The target is the bacterial HTH-type transcriptional regulator CymR: MMISTKGRYALRVMIDLAEHPGDYVPLKEIAQRQEISEKYLEIILKSLVREKFLIGQRGKGGGYRLSKTPDAYTVGSILRLTEGSLAPVACLNEKSEQCTRVHDCRTLSMWQGLDKLISEYLDGITIAELMASYQPGDNYII

The starting minibinder: NRLEEIKEKLKKEIDKALDKIMELEDKIDDLDDDAKEEKRRLQREVSTLFAIVDTLINMKWAVEAMMQ

The two are predicted to dock like this:
Amino acid sequence: MMISTKGRYALRVMIDLAEHPGDYVPLKEIAQRQEISEKYLEIILKSLVREKFLIGQRGKGGGYRLSKTPDAYTVGSILRLTEGSLAPVACLNEKSEQCTRVHDCRTLSMWQGLDKLISEYLDGITIAELMASYQPGDNYII
Amino acid sequence: NRLEEIKEKLKKEIDKALDKIMELEDKIDDLDDDAKEEKRRLQREVSTLFAIVDTLINMKWAVEAMMQ
Repeated sequence: MMISTKGRYALRVMIDLAEHPGDYVPLKEIAQRQEISEKYLEIILKSLVREKFLIGQRGKGGGYRLSKTPDAYTVGSILRLTEGSLAPVACLNEKSEQCTRVHDCRTLSMWQGLDKLISEYLDGITIAELMASYQPGDNYII
Repeated sequence: NRLEEIKEKLKKEIDKALDKIMELEDKIDDLDDDAKEEKRRLQREVSTLFAIVDTLINMKWAVEAMMQ
């Protein structure tokens, strides 16, 4: 399964907000920096606020900010929101109907192994690690 | 020119699909919790529209690259 434009844009939004901490960031600033249409960005931001990844504020001086520190967000969590599932094949998607061939599928074990690898990889990457200021060992405090 | 016309058409189709997504998401938000089958139907339509938008954006990027 390919990662959609929605997933790629959501990650860029999360990174952008991580790199502009403090005050709320207006939608237009995110759209200009990320070259995402304001309309599509509005859809993405609404979804991220609904799932409590972001906090939105209406009115003058309003905008969006992260609800947590950048190291508290995994790439896997963001992509599950945008893609619905990270399963490599439909029969592994918990929200889809069970494949009628599951009892005879010679490749099922292989797909389950791939699904585990994908999940472990993406759940092991934080938004903090994708920031321009990231240094290997940033989670280490002296 | 012809590439610019195609780009503008793609931009318009993207906007139209995004408008429809927003409309359907509002409908989903307004449905009663017990309207599960209608919610699932609308959610499938939204998923289809996102796939269409993804294709259109990729096509628009390809056209923009040809204009460089």

All structures and binding effects here are a prediction model's plausible guesses, not measurements.

The first step combined p.Asp19Ser, p.Met22Arg and p.Phe50Tyr. On the binder's first helix, Asp19 formed a salt bridge with target Lys39, and Met22 lay against target Lys39 and Ile43. On its second, Phe50 met target Lys6, Tyr40 and Ile43. The trio appeared to impair predicted binding severely. No reliable bound arrangement emerged, so no single mutation could be blamed.

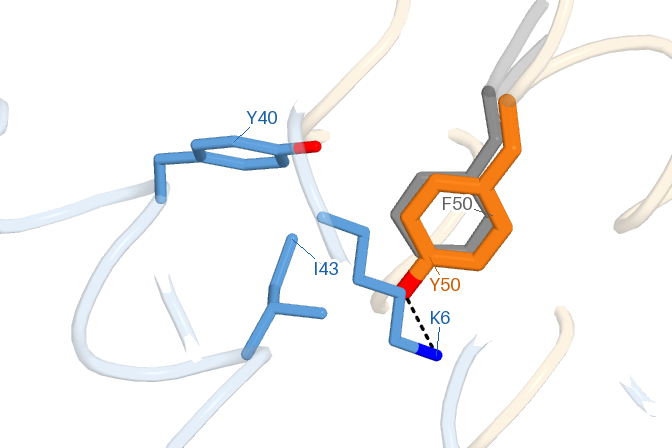
The p.Phe50Tyr site, with the old side chain in gray, the new one in orange, and target Lys6, Tyr40 and Ile43 in blue. Each close-up shows one of several predicted models, with close polar atoms joined by dashes; the text follows the consensus of the predictions, so the two can differ.

Next, p.Ile21Tyr replaced a first-helix residue resting on target Ile43. Taken alone, this variant was predicted to bind less tightly than the baseline, still the starting design. Its placement was uncertain, but a long aromatic side chain may have fitted poorly where two isoleucines had met.

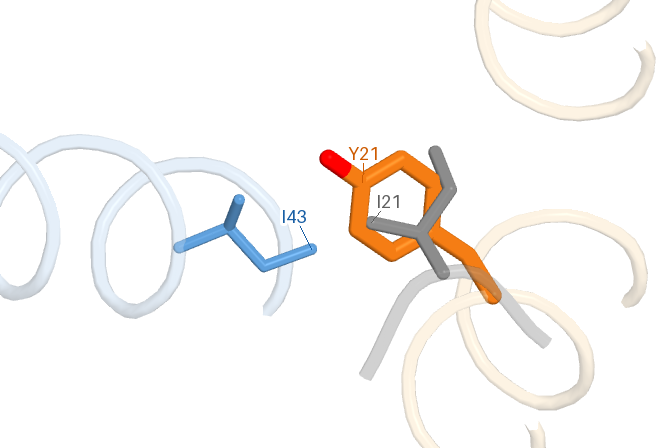
Binder p.Ile21Tyr beside target Ile43.

With p.Leu18Ser, the first helix exchanged a leucine that contacted target Lys39, Tyr40 and Ile43. By the model's reckoning, the variant was a stronger binder, and it became the baseline. Ser18 kept only the Lys39 contact, but binder Asp15 gained a hydrogen bond to target Ser37 and a contact with Lys39, while binder Met22 reached target Glu42. The smaller side chain probably let its neighbors settle against the target.

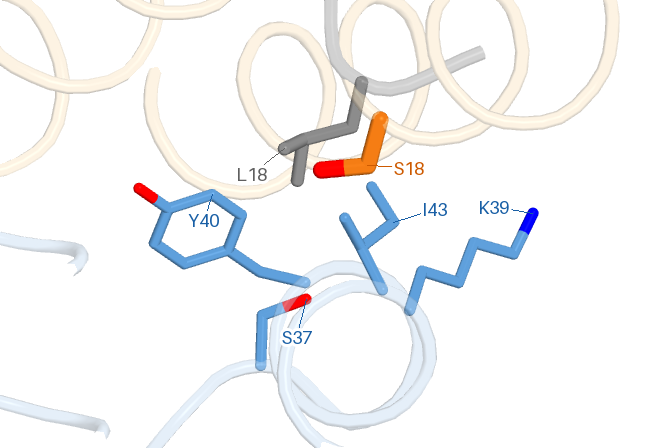
Binder p.Leu18Ser among target Ser37, Lys39, Tyr40 and Ile43.

On that background came p.Ser18Phe, p.Asp29Gln and p.Ile57Trp. Ser18 touched target Lys39, Asp29 now only grazed target Lys46, and second-helix Ile57 sat against target Thr5, Tyr9 and Tyr40. Had these been adopted, the expected hold on the target would have been much weaker. The model found no convincing complex, possibly because two large rings crowded the interface.

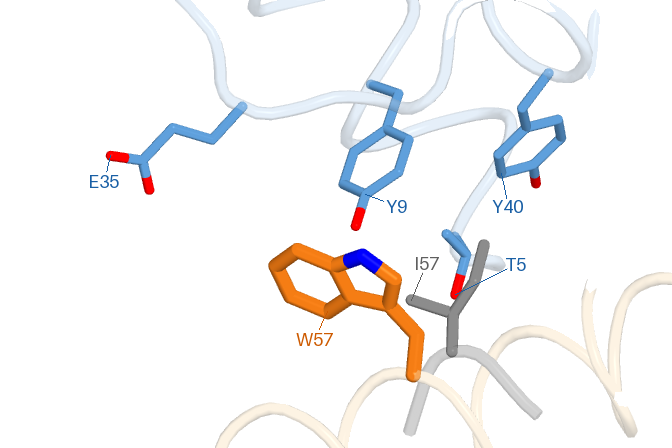
Binder p.Ile57Trp with target Thr5, Tyr9, Glu35 and Tyr40.

Another step joined p.Asp15Tyr, p.Ile21Leu and p.Asp54Gln. Asp15 hydrogen-bonded to target Ser37, Ile21 contacted target Ile43, and second-helix Asp54 hydrogen-bonded to both the backbone and side chain of target Thr5. With these mutations, the modelled binder appeared to bind far less tightly. No new contacts could be trusted, though disturbing both aspartates' hydrogen bonds was a plausible cause.

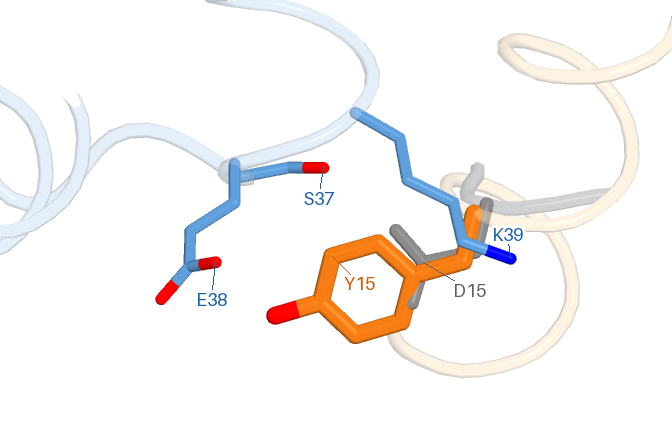
Binder p.Asp15Tyr, laid onto the earlier pose, near target Ser37, Glu38 and Lys39.

Then came p.Ile14Gln, p.Asp54Met and p.Ile57Val. First-helix Ile14 brushed target Ser37, while Asp54 and Ile57 both engaged target Thr5, with Ile57 also reaching target Tyr9 and Tyr40. Computationally, this binder compared very unfavorably with the baseline and had no well-defined position. Methionine cannot reproduce a carboxylate's hydrogen bonds, and valine offers less surface than isoleucine, so either might have contributed.

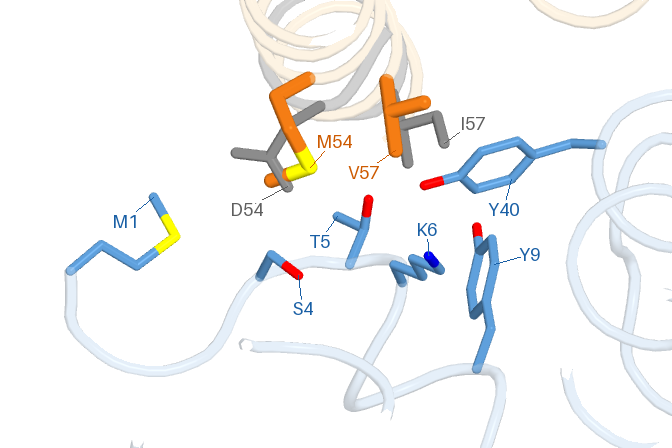
Binder p.Asp54Met and p.Ile57Val, overlaid on the earlier pose, with target Ser4, Thr5, Tyr9 and Tyr40.

The following step grouped p.Glu25Ile, p.Val53Ile and p.Asp54Met. First-helix Glu25 skimmed target Ile43, and Val53 leaned on target Tyr40, next to Asp54 and its bonds to target Thr5. The set appeared to weaken computed binding greatly. There was no dependable complex to inspect. Losing Asp54 was again a suspect, although its effect was not isolated.

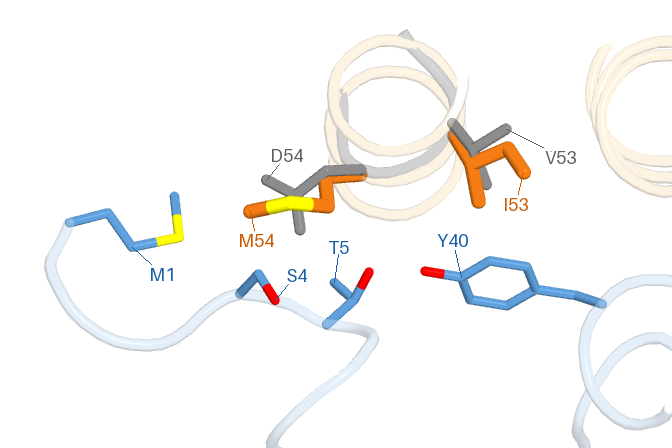
Binder p.Asp54Met and p.Val53Ile, placed on the earlier pose, with target Met1, Ser4, Thr5 and Tyr40.

The mutations p.Ser18Arg, p.Glu25Asp and p.Phe50Asn altered, respectively, a contact with target Lys39, a faint one with target Ile43, and the ring lying against target Lys6, Tyr40 and Ile43. Taken together, they were predicted to give much looser binding than the baseline. The binding geometry was unresolved. Arginine may have been too large for the serine's space, and asparagine too small and polar to replace the ring.

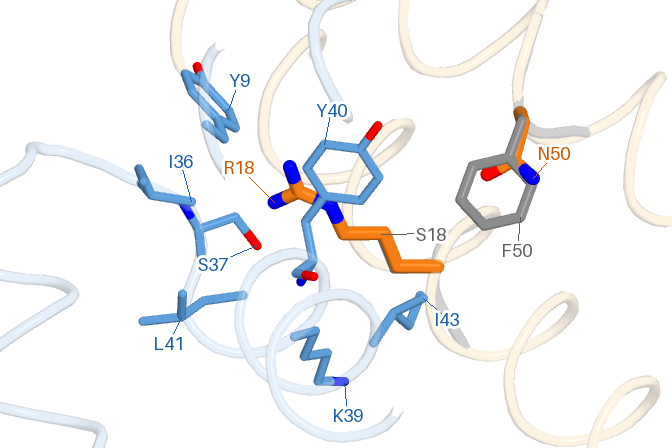
Binder p.Phe50Asn and p.Ser18Arg, superimposed on the earlier pose, near target Ser37, Lys39, Tyr40 and Ile43.

Next were p.Asp26Val, p.Asp29Val and p.Trp61Phe. On the first helix, Asp26 formed a salt bridge with target Lys46, which Asp29 grazed. On the second, Trp61 covered target Thr5, Arg8 and Tyr9. The model reckoned this variant a weaker binder than the baseline. Neither valine kept a consistent contact, and Phe61 reached only target Tyr9. The lost charge pair and reduced packing could both have mattered.

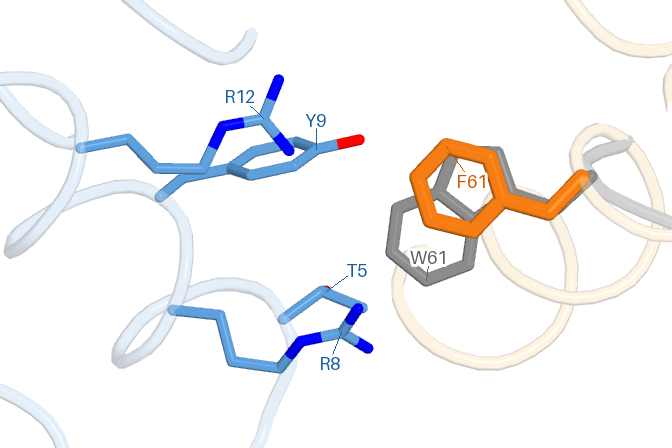
Binder p.Trp61Phe facing target Thr5, Arg8, Tyr9 and Arg12.

The first helix then received p.Ile14Phe, p.Ile21Trp and p.Asp26Trp. The original residues had brushed target Ser37, rested on target Ile43 and paired with target Lys46, respectively. Were these adopted, the target would be held far more weakly, according to the prediction. The model could not place the binder with confidence, perhaps because three bulky rings kept the helix from seating.

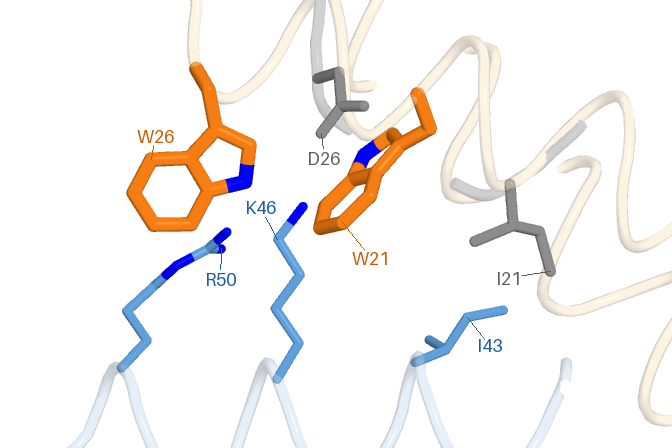
Binder p.Asp26Trp and p.Ile21Trp, laid onto the earlier pose, with target Ile43, Lys46 and Arg50.

Another combination was p.Ser18Leu, p.Met22Leu and p.Asp54Ser. Ser18 met target Lys39, Met22 lay across target Glu42 and Ile43, and Asp54 bonded to target Thr5. With these changes, the binder appeared much less tightly bound in the model, and its orientation was unclear. Restoring leucine at position 18 presumably undid the earlier gain, while serine may have been too short to replace Asp54.

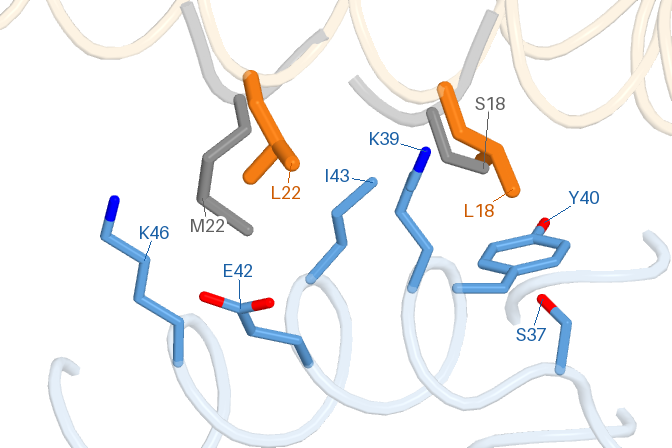
Binder p.Ser18Leu and p.Met22Leu alongside target Lys39, Tyr40, Glu42 and Ile43.

The step with p.Asp15Trp, p.Asp54Ile and p.Ile57Leu changed the hydrogen-bond partners of target Ser37 and Thr5, plus the isoleucine against target Thr5, Tyr9 and Tyr40. Computationally, the binder carrying them fared far worse than the baseline. No credible interface emerged. Both Ser37 and Thr5 of the target may have been left without a suitable acceptor.

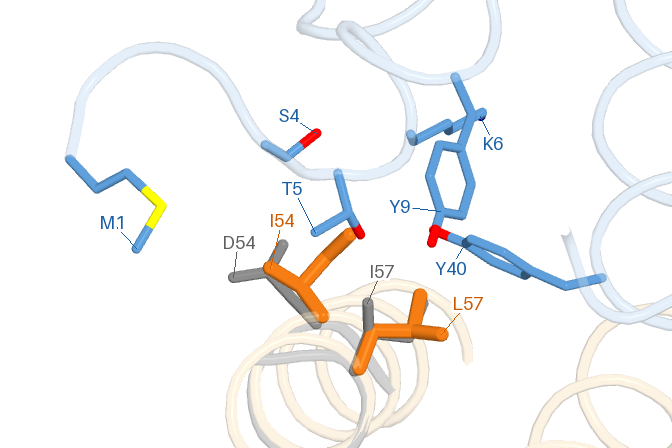
Binder p.Ile57Leu and p.Asp54Ile, overlaid on the earlier pose, near target Ser4, Thr5, Tyr9 and Tyr40.

A single mutation, p.Ser18Val, revisited the serine next to target Lys39. It appeared to impair predicted binding sharply, leaving no trustworthy bound structure. Valine branches close to the backbone, which might be awkward where binder and target approach closely. Size alone could not explain the result, since the starting design had accommodated leucine.

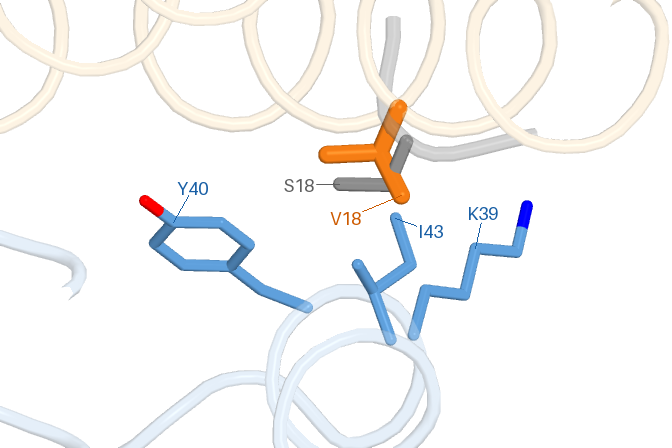
Binder p.Ser18Val with target Lys39, Tyr40 and Ile43.

Then p.Phe50Gln replaced the ring contacting target Lys6, Tyr40 and Ile43. On its own, it was expected to give looser binding than the baseline. Gln50 made only glancing contact with those same residues, suggesting that a flexible polar side chain filled this largely nonpolar patch less well.

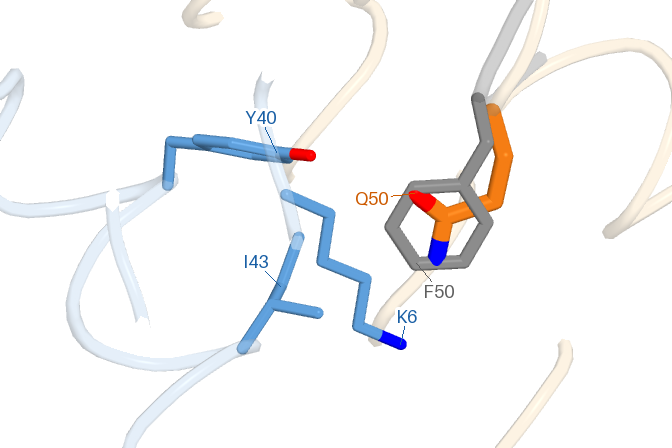
Binder p.Phe50Gln opposite target Lys6, Tyr40 and Ile43.

The mutation p.Glu25Trp changed a glutamate that scarcely reached target Ile43. By the model's estimate, the variant was a weaker binder than the baseline. Yet Trp25 spread over target Ile43, Lys46, Ser47 and Arg50. The contacts did not explain the decline, a reminder that touching more of the target need not help.

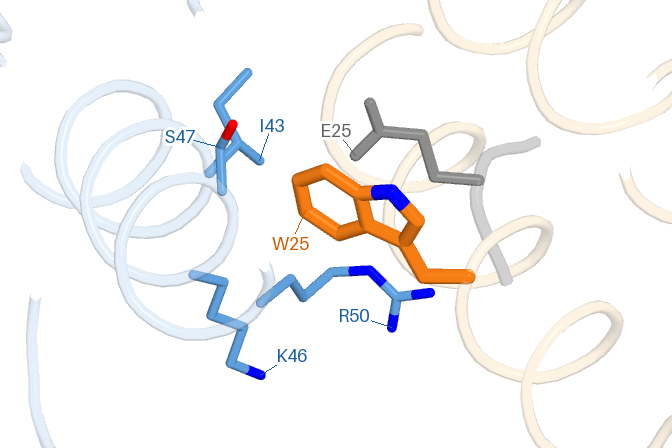
Binder p.Glu25Trp beside target Ile43, Lys46, Ser47 and Arg50.

Next came p.Asp19Ser, p.Met22Leu and p.Trp61Glu. Asp19 formed a salt bridge with target Lys39, Met22 contacted target Glu42 and Ile43, and Trp61 lay over target Thr5, Arg8 and Tyr9. With this set adopted, the target was predicted to be held far more tightly, and the variant became the baseline. Glu61 formed a salt bridge with target Arg8 and a hydrogen bond to Tyr9, and binder Asn58 also hydrogen-bonded to that arginine. Leu22 kept methionine's partners, Ser19 hardly touched target Lys39, and binder Phe50 lost contact with target Tyr40. The new polar network plausibly outweighed those losses, although no variant separated the three mutations.

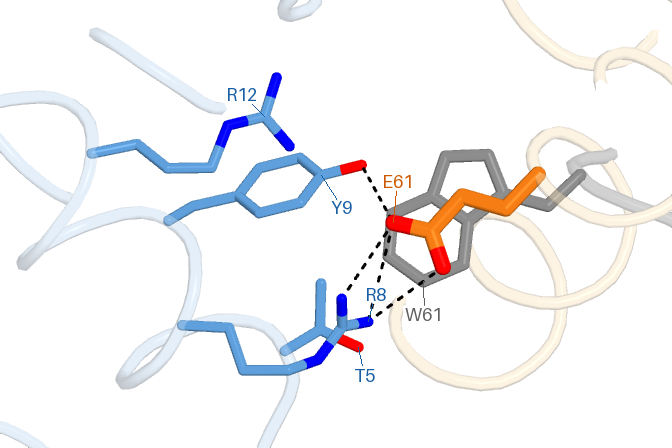
Binder p.Trp61Glu facing target Thr5, Arg8, Tyr9 and Arg12.

From there, p.Ser18Asn altered the serine, which now touched target Lys39 and Tyr40. With asparagine, the modelled binder appeared to bind much less tightly and could not be positioned reliably. Polarity was apparently not enough here, and the larger amide may not have fitted.

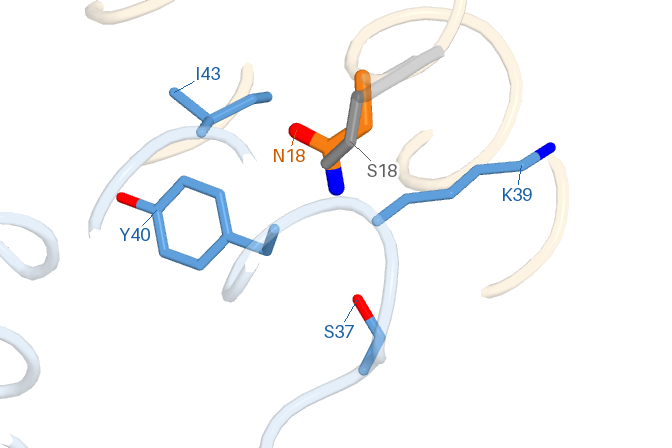
Binder p.Ser18Asn among target Ser37, Lys39, Tyr40 and Ile43.

The best design carried p.Leu18Ser, p.Asp19Ser, p.Met22Leu and p.Trp61Glu. It had a confidently modelled interface and was predicted to bind far better than the start.

Its sequence: NRLEEIKEKLKKEIDKASSKILELEDKIDDLDDDAKEEKRRLQREVSTLFAIVDTLINMKEAVEAMMQ

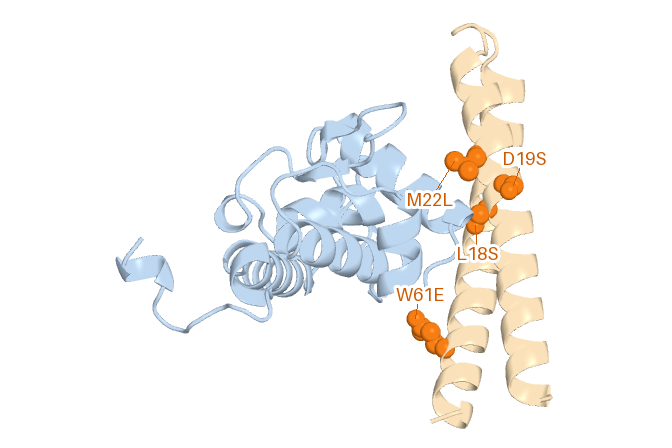
The whole final complex, with the target in pale blue, the binder in pale orange and side chains differing from the start as orange spheres.

For CymR, the predictions favored a nonpolar center flanked by acidic side chains. Binder Ile21, Leu22 and Phe50 gathered around target Ile43, while binder Val53 and Ile57 met target Tyr40. Beside them, binder position 18 did best as a small serine. On one flank, binder Asp54 bonded to target Thr5, Asp15 to target Ser37, Asn58 to target Arg8, and Glu61 to target Arg8 and Tyr9. On the other, binder Asp26 and Asp29 paired with target Lys46 and Arg50.

The predictions argued against valine or asparagine at binder position 18, tyrosine at 21, tryptophan at 25 and glutamine at 50. They also favored keeping Asp54, since every variant lacking it fared far worse, though always alongside other mutations.